Reshaping a nanobody against a Paenibacillus PRD domain

The target is a PRD domain-containing protein from Paenibacillus, and the sequence used here may be just one domain of it. The binding site is mostly helical, with a loop along one side, and it mixes hydrophobic patches with charged side chains.

Target sequence: MCIIDDTLAAIQAKITAEAHELQEVRRLLGELRGKAGRDGLDIGSQKELIIGIHLLAFIRRLAGGEYLPDISEEMFQEISPASAALSKELLSLCELPPGRELDRAEVFYLAVHFEAVRQQT

The binder is a nanobody of 119 residues, starting from: QVQLQESGGGLVQAGGSLRLSCAASGSILFALQVGWYRQAPGKLRELVAAILGEGFLYYADSVKGRFTISRDNAKNTVYLQMNSLKAEDTAVYYCNALLNEGPKARDYWGQGTQVTVSS

This is the structural model for those sequences.
């Protein structure tokens, strides 16, 4: 398993990011490793890179006042409660702008990465 | 900018099969979602099948067991294999990709391909 700085370097090779954005992604990936370990979930370095890119986009959506398109209840129910919970826990570590709540689309699209790992075991 | 182009639609008898293709002009490898929607006359557009993240597959209940979504990353192309087609599958089928572009996620849509299932 790579150190988080290797993952950040890989993100930066694909996407130009500000230092403060990378610092936040570093923090969230550190939290992810702890939370996934608690759940017995082996994310792996390739998925960690993809999740890091996703988290960067989420940070940018918060800063820009942007949202993902909504999803149906039927679609949301395709992910397990455990994957949804891990996603919500991780995203809740971010300070949300005033009036912004964590919507189910954000929970869902991040949780899909965790669900894919769970279903492979 | 990504452009999506569907092909493979047409007229088919009930019980038959079709394979739809969607070629993308740009990379869709790391899209949040790629998939197929359909819209029958007088109805709302509905999600039929999607590939989420690196491979989590979603299917609408009405098509489970009959339709299979897949992609070929080398060809930057998404497929929908439609088997055991029924009259209620008649619709315009749209390819869709949801991409993270900068701070905004953007939906990209193809122009649609008609699938008509005759009895």
């Amino acid at each position: 398993m790579c150190i988080i700085d290797d993952t950040l370097a890989a993100i930066q090779a694909k996407i130009t990011a500000e230092a403060h954005e990378l610092q936040e992604v570093r923090r969230l990936l550190g939290e992810l490793r702890g939370k996934a370990g608690r759940d017995g979930l082996d994310i792996g370095s390739q998925k960690e890179l993809i999740i890091g890119i996703h988290l960067l986009a989420f940070i940018r959506r918060l800063a820009g006042g942007e949202y993902l398109p909504d999803i149906s209840e039927e679609m949301f129910q395709e992910i397990s409660p455990a994957s949804a919970a891990l996603s919500k826990e991780l995203l809740s570590l971010c300070e949300l702008p005033p009036g912004r709540e964590l919507d189910r689309a954000e929970v869902f699209y991040l949780a899909v990465h965790f669900e894919a790992v769970r279903q492979q075991t | 900018q990504v452009q999506l182009q569907e092909s493979g639609g047409g007229l088919v008898q009930a019980g038959g099969s079709l394979r739809l293709s969607c070629a993308a002009s740009g990379s869709i490898l790391f899209a949040l979602q790629v998939g197929w929607y359909r819209q029958a006359p007088g109805k709302l557009r509905e999600l039929v099948a999607a590939i989420l993240g690196e491979g989590f597959l979603y299917y609408a209940d009405s098509v489970k067991g009959r339709f299979t979504i897949s992609r070929d990353n080398a060809k930057n192309t998404v497929y929908l294999q439609m088997n055991s087609l029924k009259a209620e599958d008649t619709a315009v089928y749209y390819c869709n990709a949801l991409l993270n572009e900068g701070p905004k996620a953007r939906d990209y849509w193809g122009q649609g391909t008609q699938v008509t299932v005759s009895s």

Residues are numbered sequentially along each chain, without an antibody numbering scheme. Every structure here is computed, as is every gain, loss or tie; nothing is measured.

In the starting model, the nanobody's CDR2 lies against target M75, F108, Y109 and V112 and reaches toward K47. CDR1 meets target I50, L68 and Y109, while CDR3 runs past R60, R61, E66 and P69. Each step makes a replacement in the working design, the best version so far, and is compared with it.

1. D107L scores about level with the starting design. The CDR3 aspartate only grazes target P69, and leucine finds no lasting contact at all. Trading this charge for a hydrophobic side chain seems to offer little by itself, so D107 stays.

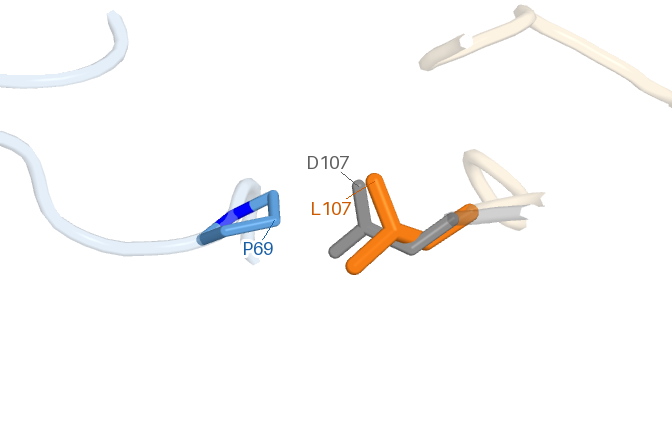
D107L beside target P69, with the old side chain in gray, the new one in orange and target residues in blue. Dashes in these pictures mark polar contacts in a single prediction; the text follows the consensus of the predictions, so the two can differ.

2. L32F is predicted to bind far worse. In CDR1, leucine rests against target L68 and Y109. With phenylalanine, the model cannot place the nanobody reliably, so there are no new contacts to interpret. The rigid ring may fit poorly here, but the cause is uncertain.

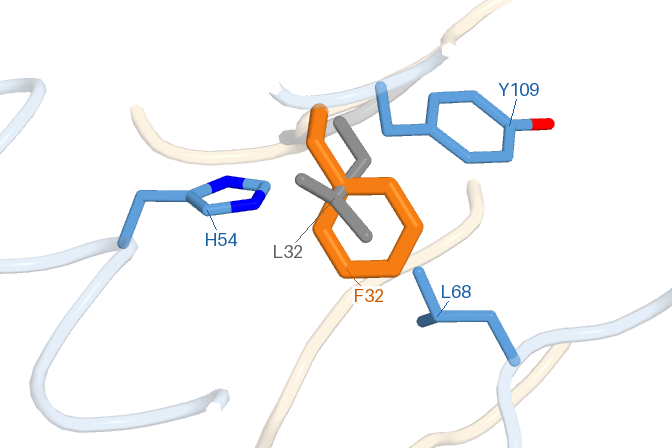
L32F overlaid on the earlier design's pose, with target H54, L68 and Y109.

3. A105F underperforms badly in silico. This CDR3 alanine sits at the edge of contact with target L68 and P69, and the variant has no trustworthy binding pose. A lightly touching residue need not have empty space around it, and the ring may need more room than there is.

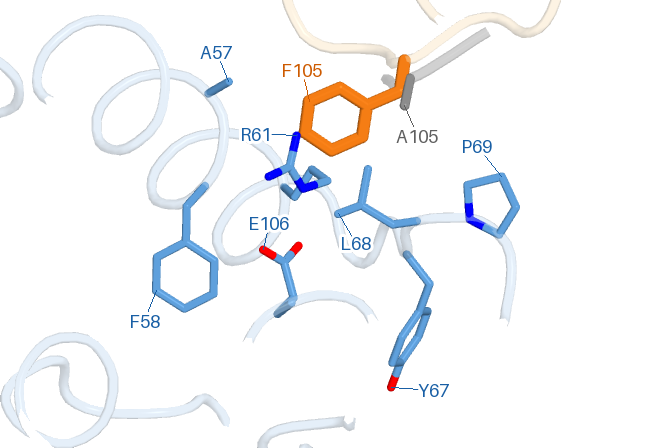
A105F superimposed on the earlier pose, among target residues including R61, L68 and P69.

4. F56N is predicted to destabilize the complex severely. The CDR2 phenylalanine lies across target V112 and the side chains of E78, E115 and Q119, whereas the asparagine variant yields no dependable pose. Although most of those neighbors are polar, their carbon stems offer a surface for a ring, which a small amide probably cannot cover.

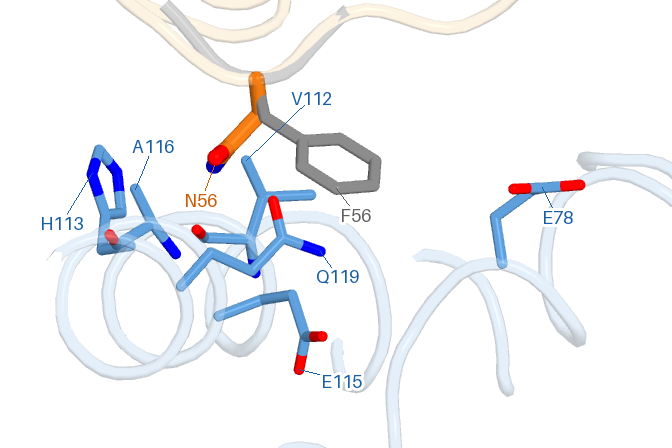
F56N laid onto the earlier pose, with target residues including E78, V112, E115 and Q119.

5. G53H scores far below the working design. The CDR2 glycine just brushes target V112 and H113; histidine packs against both and hydrogen-bonds to H113. However, the nanobody shifts, its E54 loses a salt bridge to target K47, and its D61 comes near the like-charged target E78. The likely lesson is that making room for this side chain disturbs the wider fit.

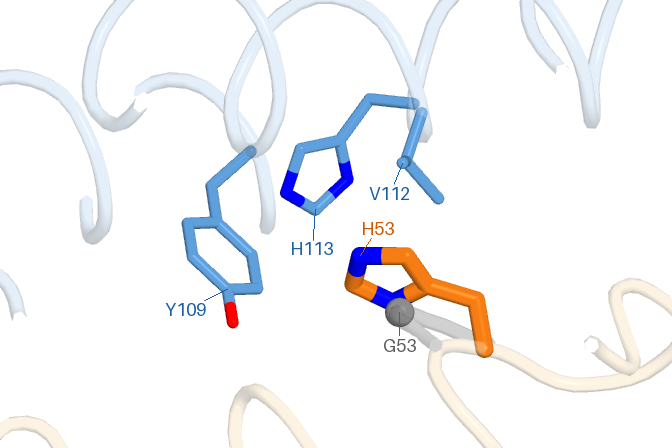
G53H next to target Y109, V112 and H113.

6. N100P is predicted to bind worse. The CDR3 asparagine hydrogen-bonds to target R61, while proline makes no persistent contact. Losing that bond is a plausible cause, though proline also restricts the backbone and may alter the loop. N100 is retained.

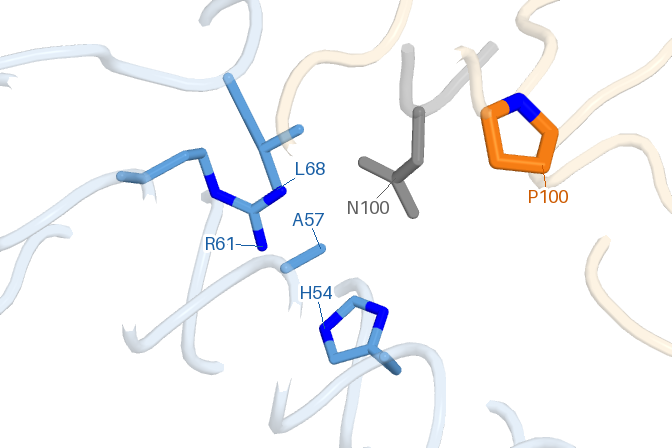
N100P with target H54, A57, R61 and L68.

7. D107H outperforms the working design in silico. Where aspartate barely reaches target P69, histidine settles against it. Flat rings often pack well on proline, which could explain why histidine helps where leucine does not. D107H becomes part of the working design.

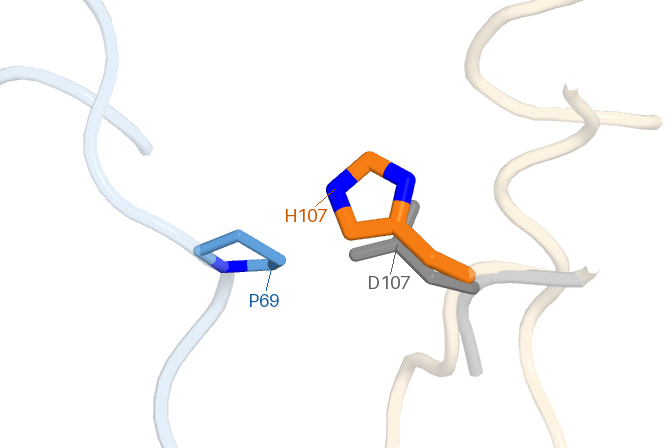
D107H alongside target P69.

8. A105F, now in the presence of H107, again scores far below the working design. This time there is a pose to inspect, and the ring packs on target L68. Meanwhile, binder N100 loses its packing on target A57, and binder E54 loses its hydrogen bond to target H113. The bulk appears to be accommodated at the expense of the fit elsewhere.

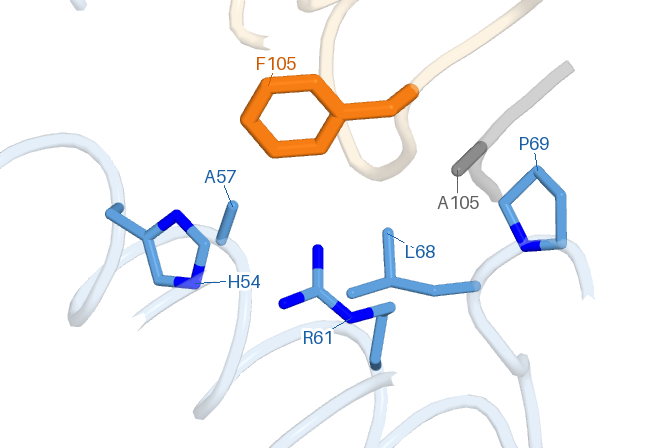
A105F with target H54, A57, R61, L68 and P69.

9. L52F is predicted to stabilize the complex. Both side chains at this CDR2 position touch target M75, F108, Y109 and V112, but the larger ring probably fills this hydrophobic, partly aromatic patch better. Binder F30 also gains contact with target I53. The improvement comes even though two framework contacts lapse: binder L47 on target M75, and the salt bridge from binder K64 to target E78. The working design now carries D107H/L52F.

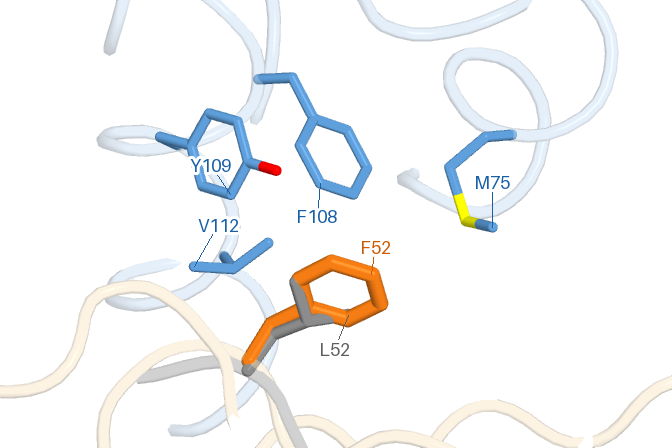
L52F against target M75, F108, Y109 and V112.

10. P103I leaves predicted binding about the same. In the working design, this CDR3 proline packs on target E66. Isoleucine keeps that contact and adds target R60, but extra hydrophobic surface may be worth little among these charged side chains. Proline stays.

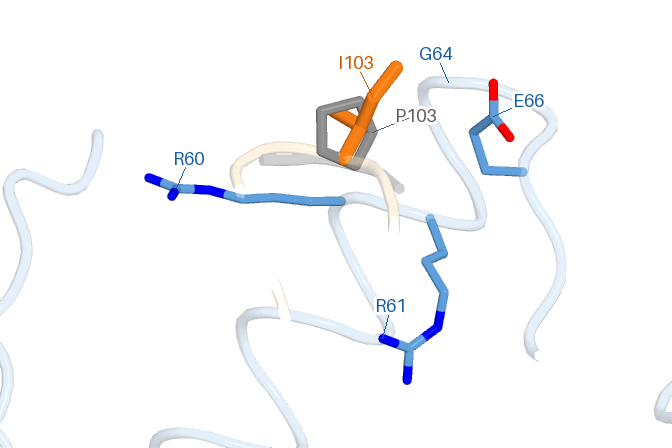
P103I near target R60, R61, G64 and E66.

11. A105I is predicted to destabilize the complex sharply. Isoleucine packs on target R61 and L68, going beyond alanine's faint touch on L68 and P69, and binder F56 gains contact with target F108. These added contacts do not explain the drop. Taken with the phenylalanine results, it suggests that position 105 needs to stay small.

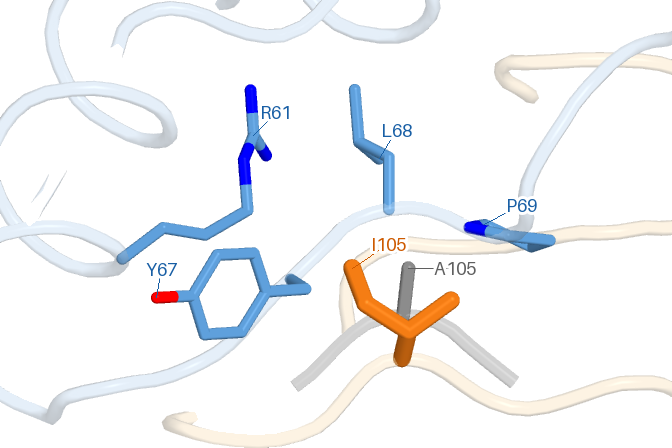
A105I with target R61, Y67, L68 and P69.

12. P103L scores on a par with the working design. Leucine packs on target R60 and G64 in place of proline's contact with E66. Three differently shaped side chains now perform alike here, so the position looks tolerant. The replacement is not kept.

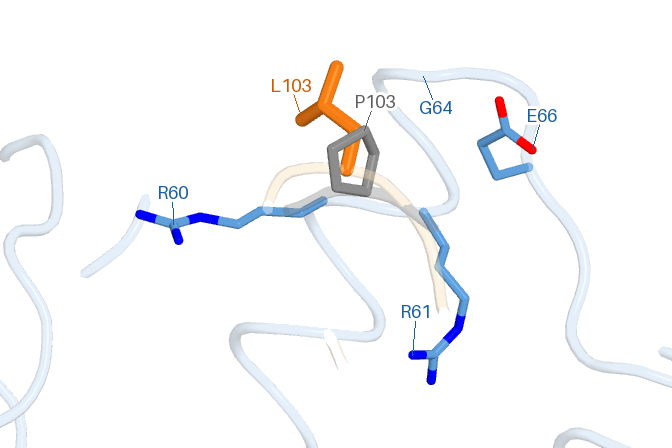
P103L near target R60, R61, G64 and E66.

13. E54S makes no appreciable difference in silico. The CDR2 glutamate forms a salt bridge with target K47, packs on I50 and hydrogen-bonds to H113. Serine gives up the salt bridge but packs on K47 and I50, and bonds to H113 through both side chain and backbone. The framework contacts of binder L47 and K64 also return. These gains may offset the missing charge, and E54 remains.

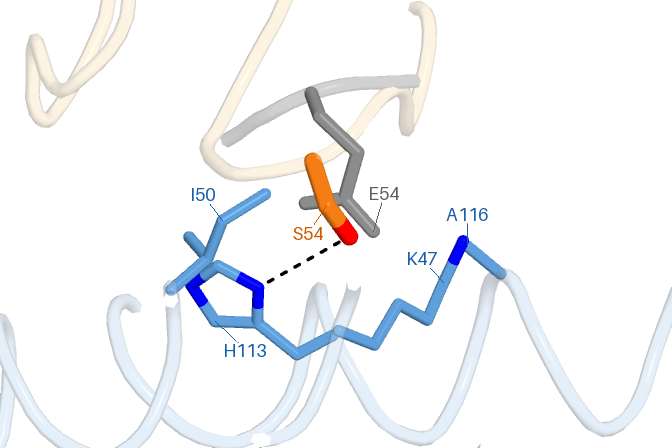
E54S with target K47, I50, H113 and A116.

14. G55D is predicted to bind better. The CDR2 glycine has no stable contact with the target, whereas aspartate forms a salt bridge with target K47 and a hydrogen bond to Q120. A short acidic side chain seems well matched to these partners, enough to outweigh the loss of binder E54's hydrogen bond to target H113. The working design becomes D107H/L52F/G55D.

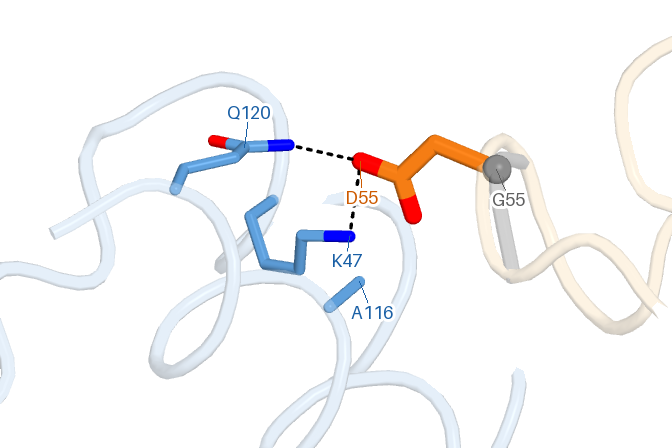
G55D with target K47, A116 and Q120.

15. Y58F neither outperforms nor underperforms the working design in silico. Without its hydroxyl, this CDR2 ring still packs on target M75 and E78, and it adds E74. Elsewhere, binder L47 touches target M75, binder F56 touches target A116, and binder D61 makes a backbone hydrogen bond with target E74. The hydroxyl appears dispensable, but removing it brings no net gain, so tyrosine stays.

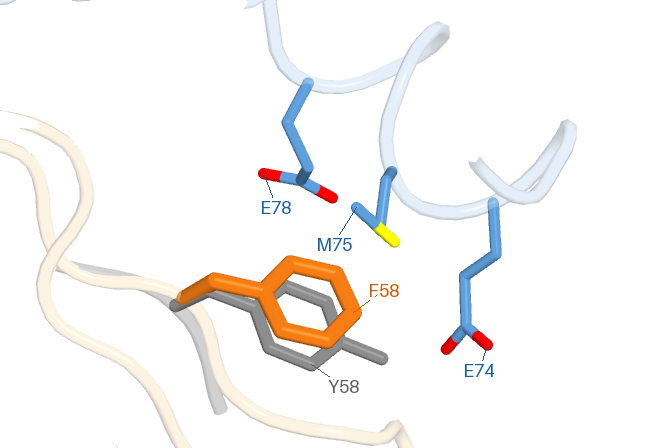
Y58F beside target E74, M75 and E78.

16. L32Y scores about the same as the working design. Leucine at this point packs only on target Y109; tyrosine adds H54 and L68 and hydrogen-bonds to R61. In exchange, binder N100 loses its contacts with target A57 and R61, and binder P103 leaves target E66. A ring can therefore fit here, despite step 2. The hydroxyl's bond may be what distinguishes tyrosine from phenylalanine, although the working design has also changed in between. L32 is retained.

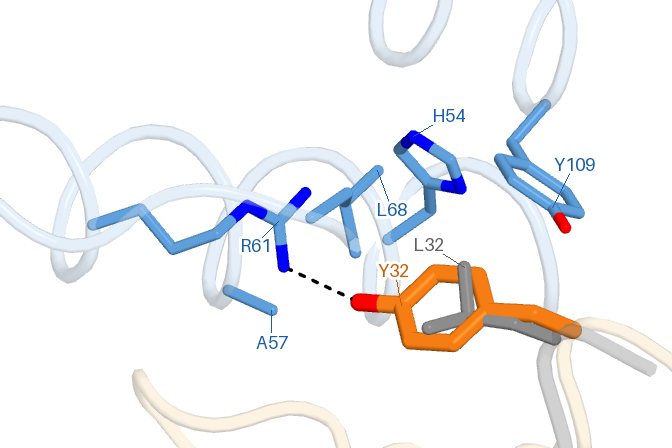
L32Y among target H54, A57, R61, L68 and Y109.

17. E54T is predicted to bind about equally well. Threonine preserves the packing on target I50 and turns the salt bridge with K47 into a hydrogen bond. As with serine, a small polar residue seems sufficient, and here binder D55 is also available to pair with the lysine. The working design keeps glutamate.

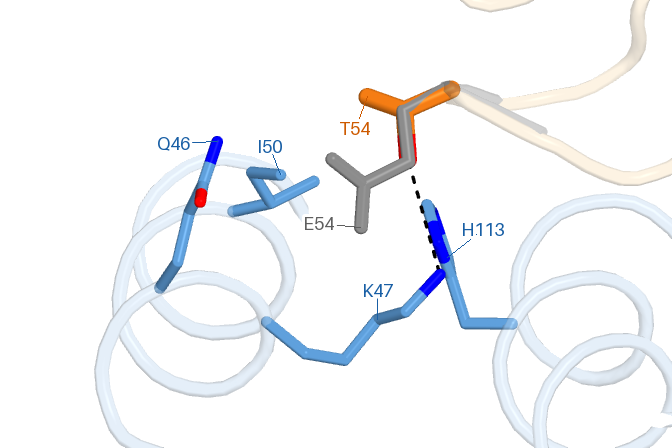
E54T with target Q46, K47, I50 and H113.

18. F56Y has little effect on the predicted stability of the complex. Tyrosine keeps the packing on target V112 and E115 and exchanges E78 and Q119 for I79. Target E78 gains a salt bridge with binder K64 but also has the like-charged binder D61 close by. Set beside the asparagine result, this suggests that a broad ring is the important feature. F56 stays.

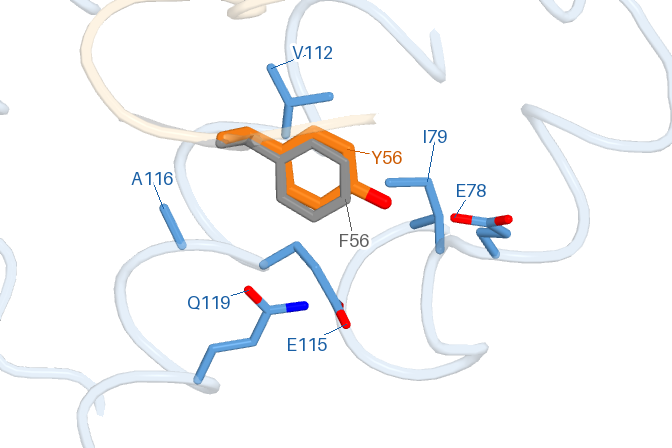
F56Y with target residues including E78, I79, V112, E115 and Q119.

19. L98F ties with the working design in silico. The CDR3 leucine packs on target P69 and Y109, and phenylalanine adds L68, while binder F56 picks up target A116. However, binder H107 loses contact with target P69, and binder P103 with target E66. The ring seems to redistribute the packing without improving it, and it is not carried forward.

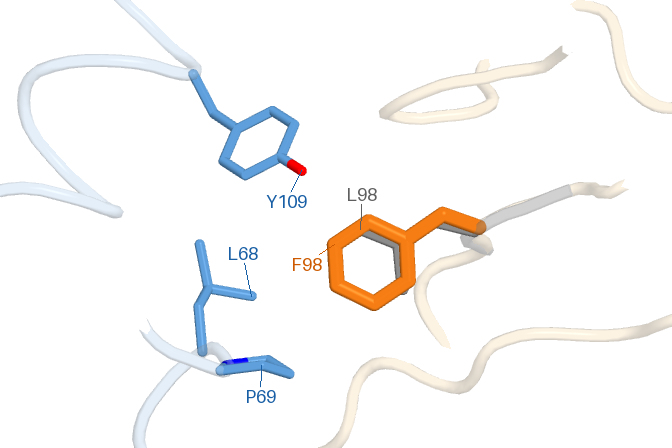
L98F against target L68, P69 and Y109.

The best design overall is L52F/G55D/D107H. It scores far above the starting nanobody, and its modelled interface is a confident one.

Final sequence: QVQLQESGGGLVQAGGSLRLSCAASGSILFALQVGWYRQAPGKLRELVAAIFGEDFLYYADSVKGRFTISRDNAKNTVYLQMNSLKAEDTAVYYCNALLNEGPKARHYWGQGTQVTVSS

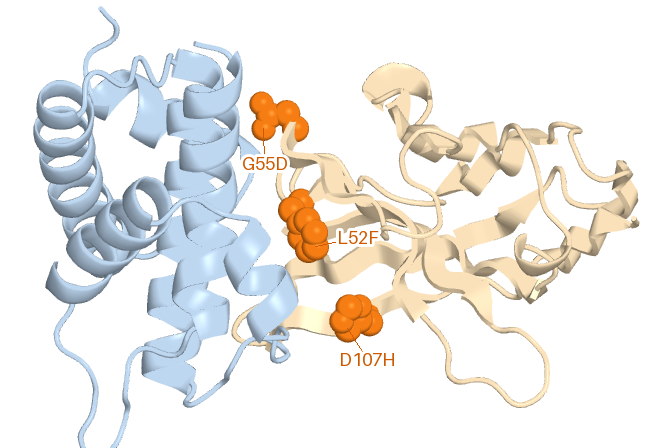
The whole final complex, with the target in pale blue, the binder in pale orange and the side chains that differ from the start as orange spheres.

For this target, the predictions favor aromatic coverage from CDR2. Phenylalanine at binder position 52 fills the patch formed by target M75, F108, Y109 and V112, and either phenylalanine or tyrosine serves at 56 and 58. Next to these rings, they favor an aspartate at 55 for target K47 and Q120, while position 54 accepts glutamate, serine or threonine.

Across the rest of the modelled interface, binder L32, Q33 and L98 gather around target Y109, and binder F30 rests on target K14, I50 and I53, though positions 30 and 33 are never varied. Histidine is the preferred partner at 107 for target P69. Target R61 seems to want a hydrogen bond, supplied by binder N100 or alternatively by a tyrosine at 32. Position 103 accommodates proline, isoleucine or leucine.

The predictions argue against bulk at binder positions 53 and 105, where glycine and alanine fare best, and against asparagine at 56, proline at 100 and phenylalanine at 32. They reward added contacts only when those suit the local surface and leave the overall fit intact.